Interviewer: The site centres on a phenylalanine in a target helix, a hydrophobic ring among charged neighbours. The target is a phage transcriptional regulator from Alteromonadales, possibly just one domain of it, and the binder is a nanobody.

The target sequence is: MSATNSIVNYEKGAMKIIRNKQTYSARLLKLEEVLNLLSISKAYHFALLNEESKSFDPAYPKQISIGIRAVRYSEKELLEWIEIKKSGGRA

The starting binder is: QVQLVESGGGLVQAGDSLRLSCAASGRTSRIKSMAWFRQAPGKEREFVAAISWSGGETYYADSVRGRFTISKDNAKNTVNLRMNSLKSEDTAIYYCAAGTLFDIDQISDTDFYFYWGQGTQVTVSS

Structure prediction before any mutation:
């Protein structure tokens, strides 16, 4: 599992290694968790995935099927997508 | 792109049966689910039935369970809705829908389906 480190070093050689982003890189999210992570509506989520939608975004993470009845989303891919939006949306 | 065309609507009397058909064309290999929705005058579009494309599992709204049967023909890329014991409350425009996703928790949500037909009118007189 790969993570983006945030290192917070407290004085006197105390060290704290934070690998929370690396831990999240392997996590698969349910739809509810995706909506909470991105602060978006379910309608907008599906609009991002829908090729016929004005909001369609080919970079938005696609579903991952687990078995015949379950779909999940890669937390890593969602976080990467957020970074793309931050860069493009501020330009 | 996927095009959907419904057929089989009409005027019938209460208690009658009717069969709707939906033919899919275009890039149909991406279809993972198909569904029927309906919209009565002055009401929101409501879920009727859905079928998973690979496994053929079926799902029904409570209001139609036991009376309606959804089925598919993979060779013809069609979905059918057999409607028995029709009631005046079944009067609506019936829409065929298709999606490239399958998620049992979302099967009744209109936003889940990416492609829609033009609709076919079903009118049940008393």
């Amino acid at each position: 599992m790969s993570a983006t480190n945030s290192i917070v070093n407290y004085e006197k050689g105390a060290m704290k290694i934070i690998r929370n982003k690396q831990t999240y890189s392997a996590r698969l999210l349910k739809l509810e968790e995706v909506l909470n992570l991105l602060s978006i509506s379910k309608a907008y989520h599906f609009a991002l995935l829908n090729e016929e939608s004005k909001s369609f975004d080919p970079a938005y993470p696609k579903q991952i099927s687990i078995g015949i009845r379950a779909v999940r989303y890669s937390e890593k891919e969602l976080l990467e997508w957020i970074e793309i939006k931050k860069s493009g949306g501020r330009a | 792109q996927v095009q959907l065309v419904e057929s089989g609507g009409g005027l019938v009397q209460a208690g009658d049966s009717l069969r709707l058909s939906c033919a899919a064309s275009g890039r149909t290999s991406r279809i993972k689910s198909m569904a029927w929705f309906r919209q009565a005058p002055g009401k929101e579009r409501e879920f009727v039935a859905a079928i998973s494309w690979s496994g053929g599992e079926t799902y029904y709204a409570d209001s139609v369970r036991g009376r309606f049967t959804i089925s598919k023909d993979n060779a013809k890329n069609t979905v059918n809705l057999r409607m028995n014991s029709l009631k005046s409350e079944d009067t609506a425009i019936y829409y065929c829908a298709a999606g490239t996703l399958f998620d049992i928790d979302q099967i009744s949500d209109t936003d889940f389906y990416f492609y829609w037909g033009q609709g076919t009118q079903v009118t049940v007189s008393s």

How do they meet?

Designer: All structures and binding outcomes here are computed, not measured. Numbering runs sequentially along each chain, with no antibody scheme. That ring is the target's Phe46, and the binder's CDR3 loop surrounds it with Leu101, Gln106 and Phe112. Nearby, binder Arg30, Glu57 and Asp109 form salt bridges with target Glu51, Arg69 and Lys42, respectively. This design is the initial running best.

Interviewer: How does mutating Asp111 to Tyr and Tyr115 to Val alter the interaction?

Designer: It is predicted to be greatly diminished. In CDR3, Asp111 rests against the target's Ala43 and Tyr115 against its Glu52, but the mutant cannot be placed with confidence. Crowding at 111 or the lost ring at 115 could be responsible.

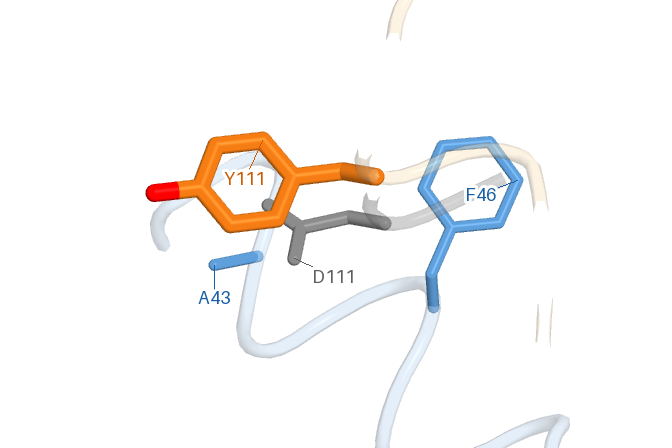
Asp111 to Tyr near target Ala43 and Phe46, with the old side chain gray, the new one orange and target residues blue. In every panel, a dashed line is a polar contact in that particular model; a bond that most other predictions lack is treated as absent in the text.

Interviewer: Compare Gln106 to Asp with the running best. Which binds more tightly?

Designer: The running best, by a wide predicted margin. Gln106 lies against target Leu31 and Phe46 and hydrogen-bonds to Lys42. Aspartate yields no reliable pose. It might seem a natural partner for lysine, but it is shorter and probably puts charge beside hydrophobic groups.

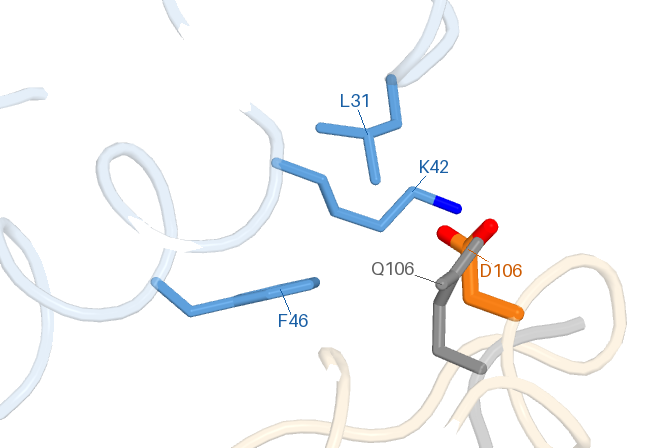
Gln106 to Asp, with target Leu31, Lys42 and Phe46.

Interviewer: Does Arg30 to Tyr help or harm binding?

Designer: It harms, the prediction says. This CDR1 arginine pairs with Glu51 in a target loop. Tyrosine cannot form that salt bridge, and the mutant's placement is uncertain.

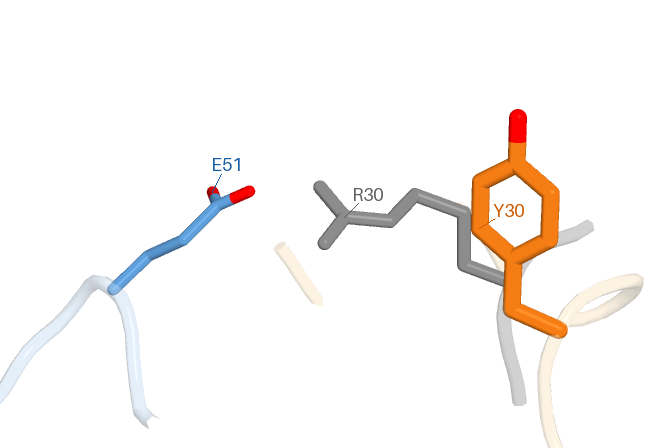
Arg30 to Tyr beside target Glu51.

Interviewer: What's the likely effect of Arg30 to Gly?

Designer: Likely no real change, and the running best stays. Glycine makes no lasting target contact, so the Glu51 salt bridge looks dispensable. Tyrosine's trouble may therefore be its bulky ring.

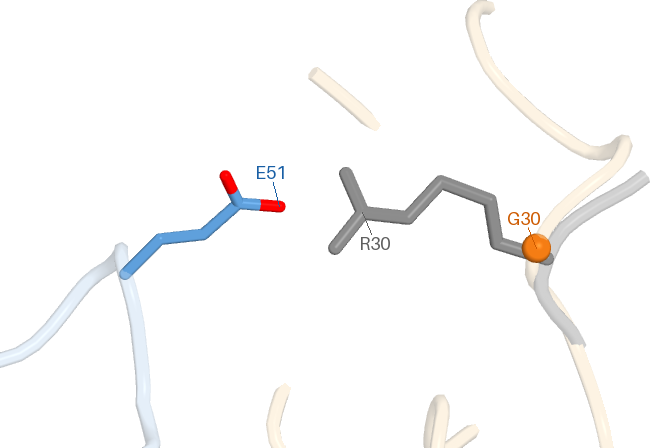
Arg30 to Gly beside target Glu51.

Interviewer: Is Phe114 to Asn neutral for binding?

Designer: No, it is predicted to be detrimental. This CDR3 ring covers target Leu49 and Asn50, where a helix ends. The asparagine mutant has no dependable pose, plausibly because a small polar group covers leucine poorly.

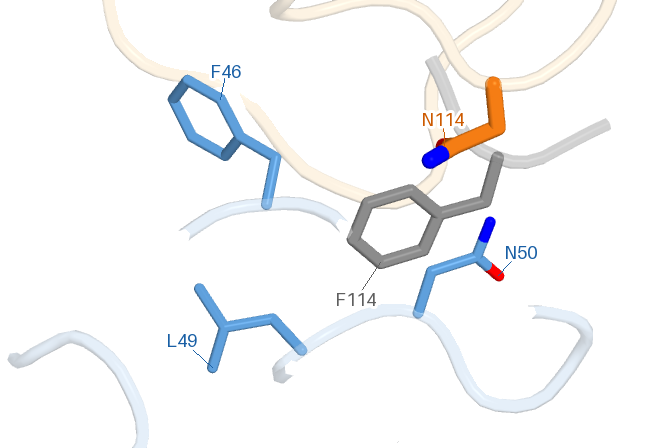
Phe114 to Asn, with target Phe46, Leu49 and Asn50.

Interviewer: Briefly, what do you expect from Gln106 to Ser with Phe112 to Tyr?

Designer: I expect diminished binding. Both original residues touch the target's Phe46, and the mutant's position is unresolved. Serine gives up reach while tyrosine adds a hydroxyl to a hydrophobic contact; either could cost something.

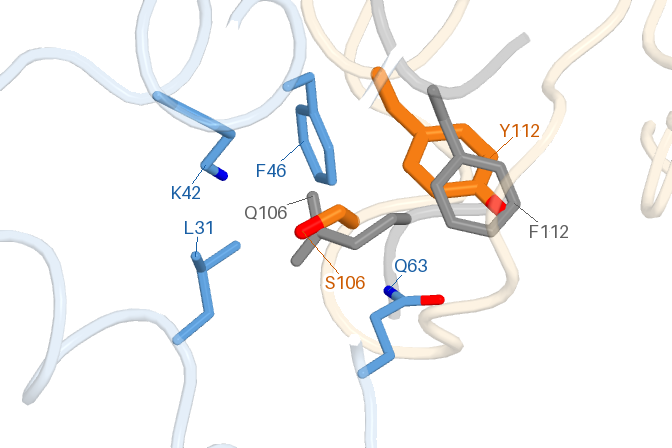
Gln106 to Ser and Phe112 to Tyr, with target Leu31, Lys42 and Phe46.

Interviewer: How does Gln106 to Asn change the interaction?

Designer: The modelled interaction is weaker. Asparagine keeps the amide but is one carbon shorter, and again no clear pose emerges. Every replacement so far is shorter, suggesting that glutamine's length lets it span target Leu31, Lys42 and Phe46.

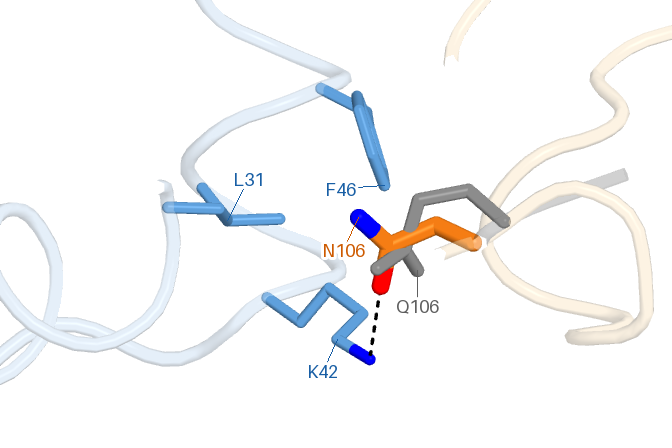
Gln106 to Asn, with target Leu31, Lys42 and Phe46.

Interviewer: Which binds more tightly, the Phe112 to Lys mutant or the running best?

Designer: The running best is predicted to be far tighter. Phe112 sits against the target's Phe46, whereas the lysine mutant finds no convincing position. Burying a charge on that hydrophobic patch is probably costly.

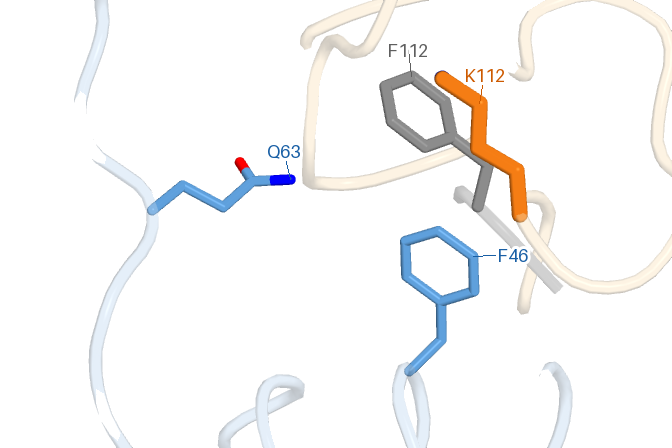
Phe112 to Lys near target Phe46 and Gln63.

Interviewer: Tell me plainly whether Asp109 to Asn with Phe112 to Val helps or harms.

Designer: It helps in the prediction, and this mutant becomes the running best. Asn109 gives up the salt bridge to target Lys42 and only grazes Lys42 and Phe46. Val112 keeps a hydrophobic contact with Phe46. Binder Asp111 now also meets Phe46, and Tyr115 meets Glu51. This mutant alone cannot show which mutation earns the credit.

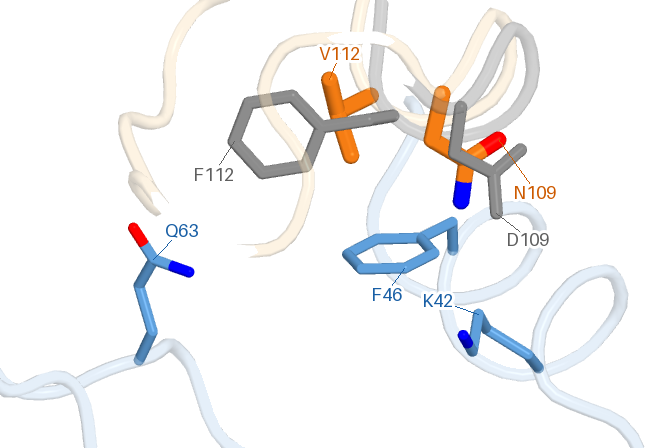
Asp109 to Asn and Phe112 to Val, with target Lys42 and Phe46.

Interviewer: What's the likely effect of Thr100 to Phe with Phe114 to Pro?

Designer: Likely a large loss in binding. In CDR3, Thr100 has no steady partner, and its replacement reaches target Glu51. Pro114, however, keeps only Asn50 and lets go of Leu49. Uncovering that leucine may outweigh the new contact, and proline could also distort the loop.

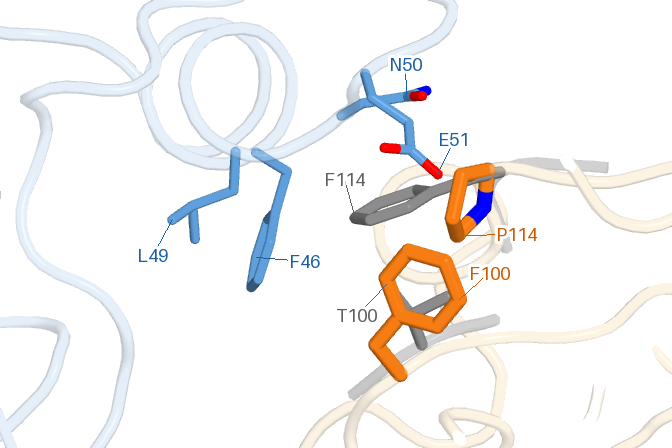
Thr100 to Phe and Phe114 to Pro, with target Leu49, Asn50 and Glu51.

Interviewer: Is the combination of Tyr59 to Asp, Leu101 to Ala and Val112 to Phe neutral?

Designer: No, it is predicted to be beneficial, and all three carry forward into the running best. Position 59, in CDR2, has no steady contact either way. Ala101 keeps target Gln63 but releases Phe46, which the restored Phe112 still touches.

Binder Glu57 and Phe102 now press against target Arg69, and Ile104 forms a backbone-to-backbone hydrogen bond with it. Phe102 loses its backbone bond to Gln63, and Gln106 its packing against Lys42. Perhaps a smaller residue at 101 lets the loop settle toward Arg69, though no mutation is isolated.

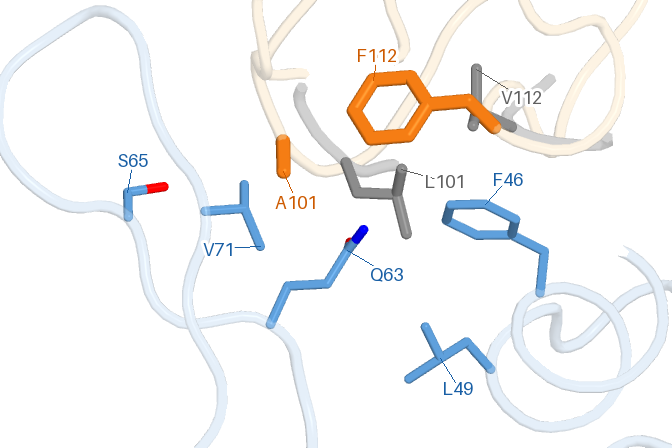
Leu101 to Ala and Val112 to Phe, with target Phe46 and Gln63.

Interviewer: In short, what do you expect from Ala101 to Tyr, Phe112 to Val and Tyr115 to Arg?

Designer: I expect much weaker binding. The mutant has no trustworthy pose. Valine at 112 was tolerated earlier, so suspicion falls on bulk at 101, beside target Gln63, or on losing Tyr115, which hydrogen-bonds to Glu51 and lies against Glu51 and Glu52.

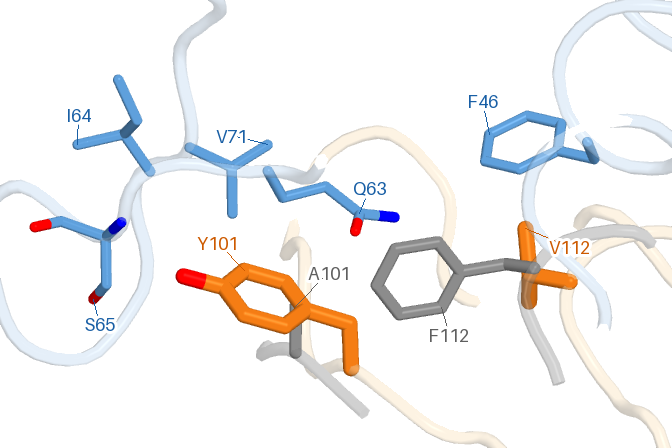
Ala101 to Tyr and Phe112 to Val, with target Phe46, Gln63 and Val71.

Interviewer: How does Tyr113 to Trp alter the interaction?

Designer: It is enhanced in the prediction, making this the running best. The CDR3 tyrosine only brushes target Asn50, and tryptophan has no steady target contact, although binder Gln106 regains its packing against Lys42. Direct contacts don't explain the gain; the larger ring may support the loop's shape.

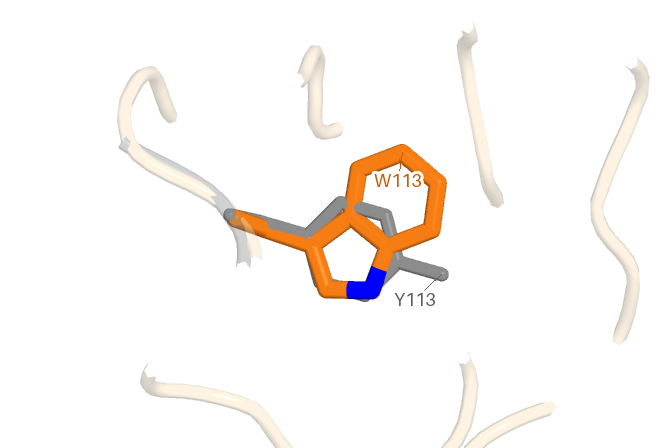
Tyr113 to Trp, with no target residue close enough to be drawn.

Interviewer: Compare Phe102 to Pro plus Asp111 to Glu with the running best.

Designer: The running best has much stronger predicted binding. Phe102 lies against target Arg69, while proline merely skims Ser65, Ile68, Arg69 and Ala70. Glu111 keeps Ala43 but loses Phe46. The binder also loses Thr100's hydrogen bond to Gln63 and Gln106's packing against Lys42, which suggests a wider disturbance of CDR3.

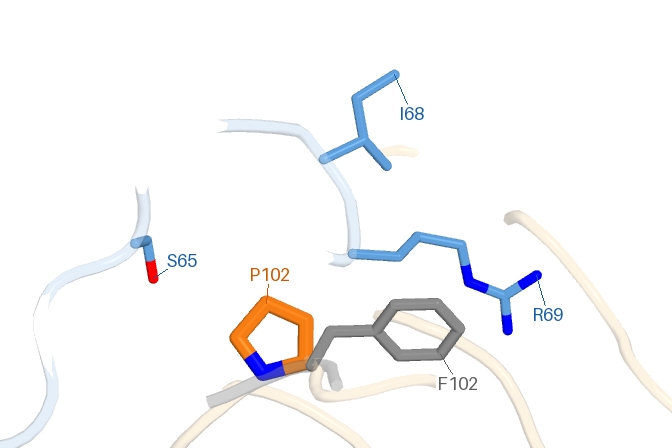
Phe102 to Pro, with target Ser65, Ile68 and Arg69.

Interviewer: Does Asn109 to Asp help or harm?

Designer: It harms predicted binding. The salt bridge to target Lys42 returns, but binder Gln106 stops packing against Lys42 and Phe46. That packing seems worth more than the charge pair. This single reversal also suggests that asparagine contributed to the earlier gain.

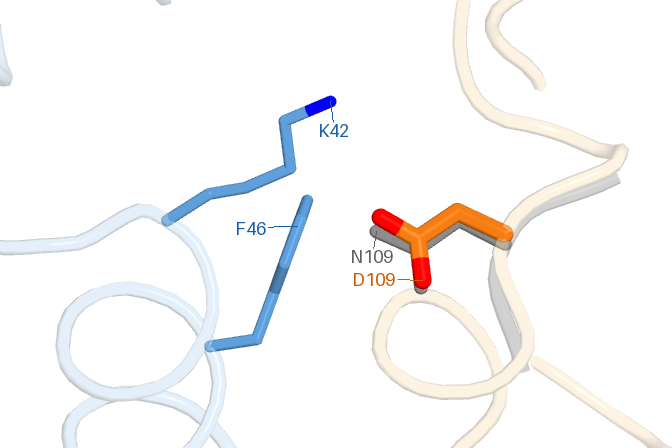
Asn109 to Asp, with target Lys42 and Phe46.

Interviewer: What's the likely effect of Phe102 to Tyr, Asn109 to His and Phe114 to Val?

Designer: Likely a steep loss. Tyr102 makes only glancing contact from target Ile68 to Val71, His109 just brushes Lys42, and Val114 keeps Asn50 without Leu49. The Thr100 bond to Gln63 and the Gln106 packing against Lys42 disappear too. Blame cannot be assigned, but losing Leu49 again accompanies a setback.

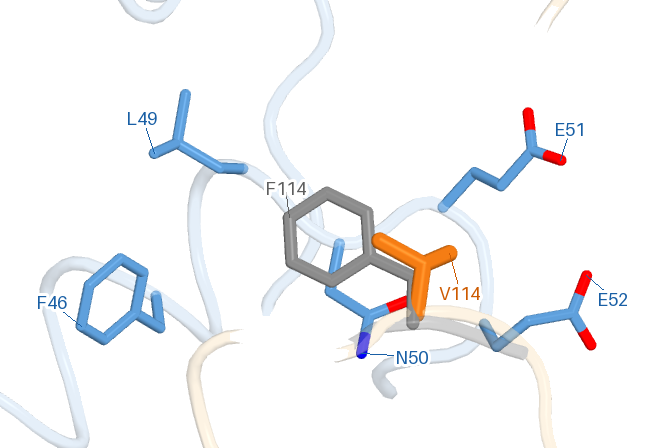
Phe114 to Val, with target Phe46, Leu49 and Asn50.

Interviewer: Is Asp103 to Glu neutral?

Designer: Yes, about neutral in the prediction, so the running best keeps aspartate. Either side chain at this CDR3 position rests on Val71 in a target strand, where there seems to be room for an extra carbon.

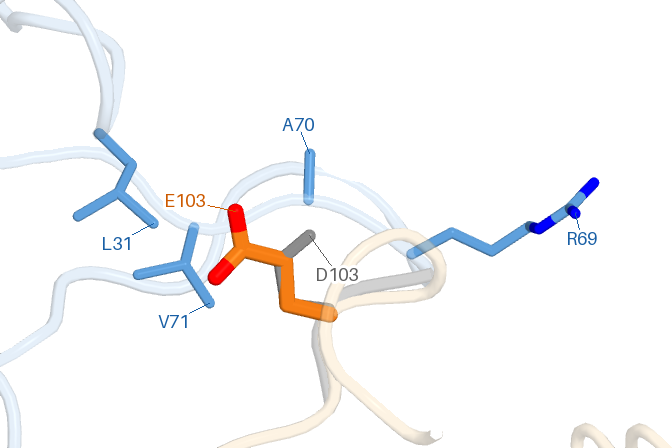
Asp103 to Glu, with target Arg69, Ala70 and Val71.

Interviewer: What is the expected effect of Ala101 to Leu, Ser108 to Pro and Trp113 to Tyr?

Designer: They are expected to diminish binding sharply. Leu101 regains target Phe46 alongside Gln63, while positions 108 and 113 have no steady contact before or after. Yet Thr100 loses its bond to Gln63, Phe102 leaves Arg69, and Ile104's backbone bond to Arg69 breaks. That fits leucine displacing the loop, but proline may strain it too, and tryptophan's benefit is gone.

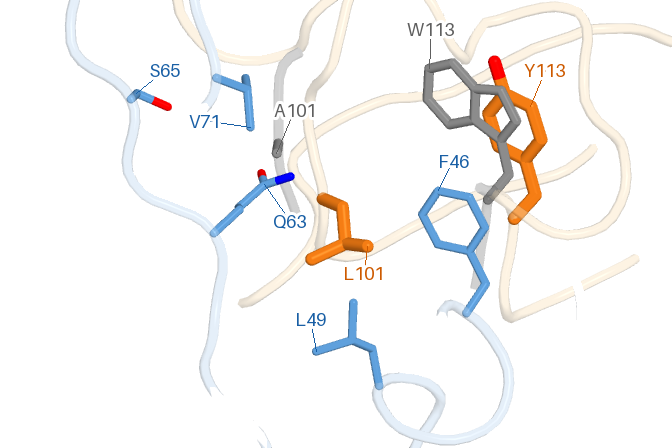
Ala101 to Leu and Trp113 to Tyr, with target Phe46 and Gln63.

Interviewer: How does Phe102 to His alter the interaction?

Designer: It is predicted to be diminished. Histidine still lies against target Arg69. In CDR2, Thr58 gains a backbone hydrogen bond to that arginine and Asp59 a salt bridge, while Glu57 loses its packing there. The new polar contacts apparently don't compensate, perhaps because phenylalanine offers arginine a better aromatic face.

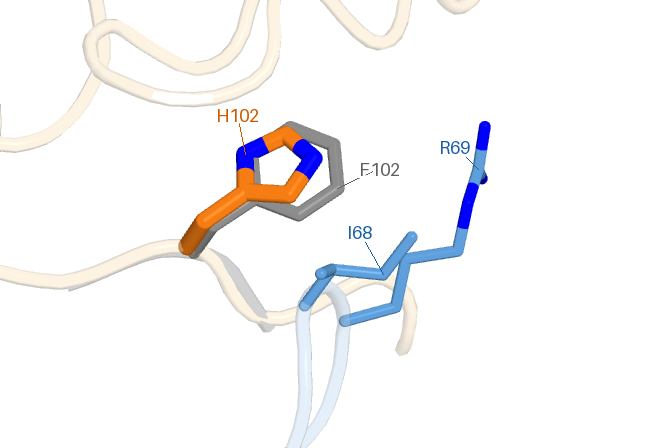
Phe102 to His, with target Ile68 and Arg69.

Interviewer: Which design is best overall?

Designer: The one reached with Tyr113 to Trp, which also carries Tyr59 to Asp, Leu101 to Ala and Asp109 to Asn. Its predicted binding is far better than the start's, and its interface is modelled with confidence.

Its sequence is: QVQLVESGGGLVQAGDSLRLSCAASGRTSRIKSMAWFRQAPGKEREFVAAISWSGGETDYADSVRGRFTISKDNAKNTVNLRMNSLKSEDTAIYYCAAGTAFDIDQISNTDFWFYWGQGTQVTVSS

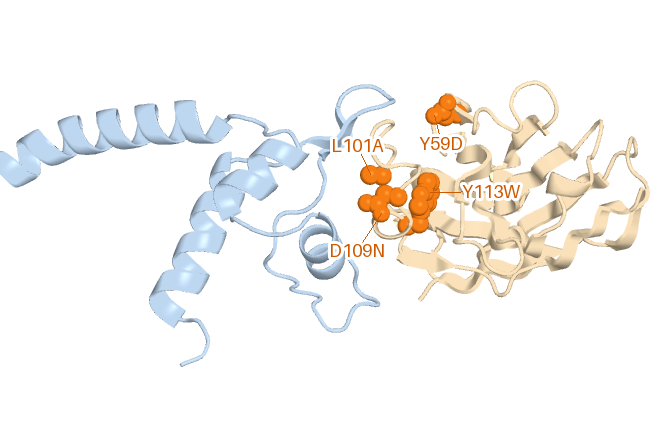
The whole final complex, with the target pale blue, the binder pale orange and side chains that differ from the start as orange spheres.

Interviewer: What does this target want from a binder?

Designer: The predictions favor a CDR3 fitted closely around target Phe46, with glutamine's reach at binder position 106, a hydrophobic residue at 112 and neutral asparagine at 109. They favor phenylalanine at 114 over target Leu49 and at 102 against target Arg69, which binder Glu57 and Ile104 also hold. Tryptophan at 113 seems to help indirectly. A small residue at 101, Asp111 and Tyr115 look worth keeping, though that evidence comes from combined mutations. Position 103 accepts either acid.

They disfavor shortening 106, lysine at 112, tyrosine at 30 and giving up phenylalanine at 102 or 114. They also caution against adding a salt bridge at the cost of close packing.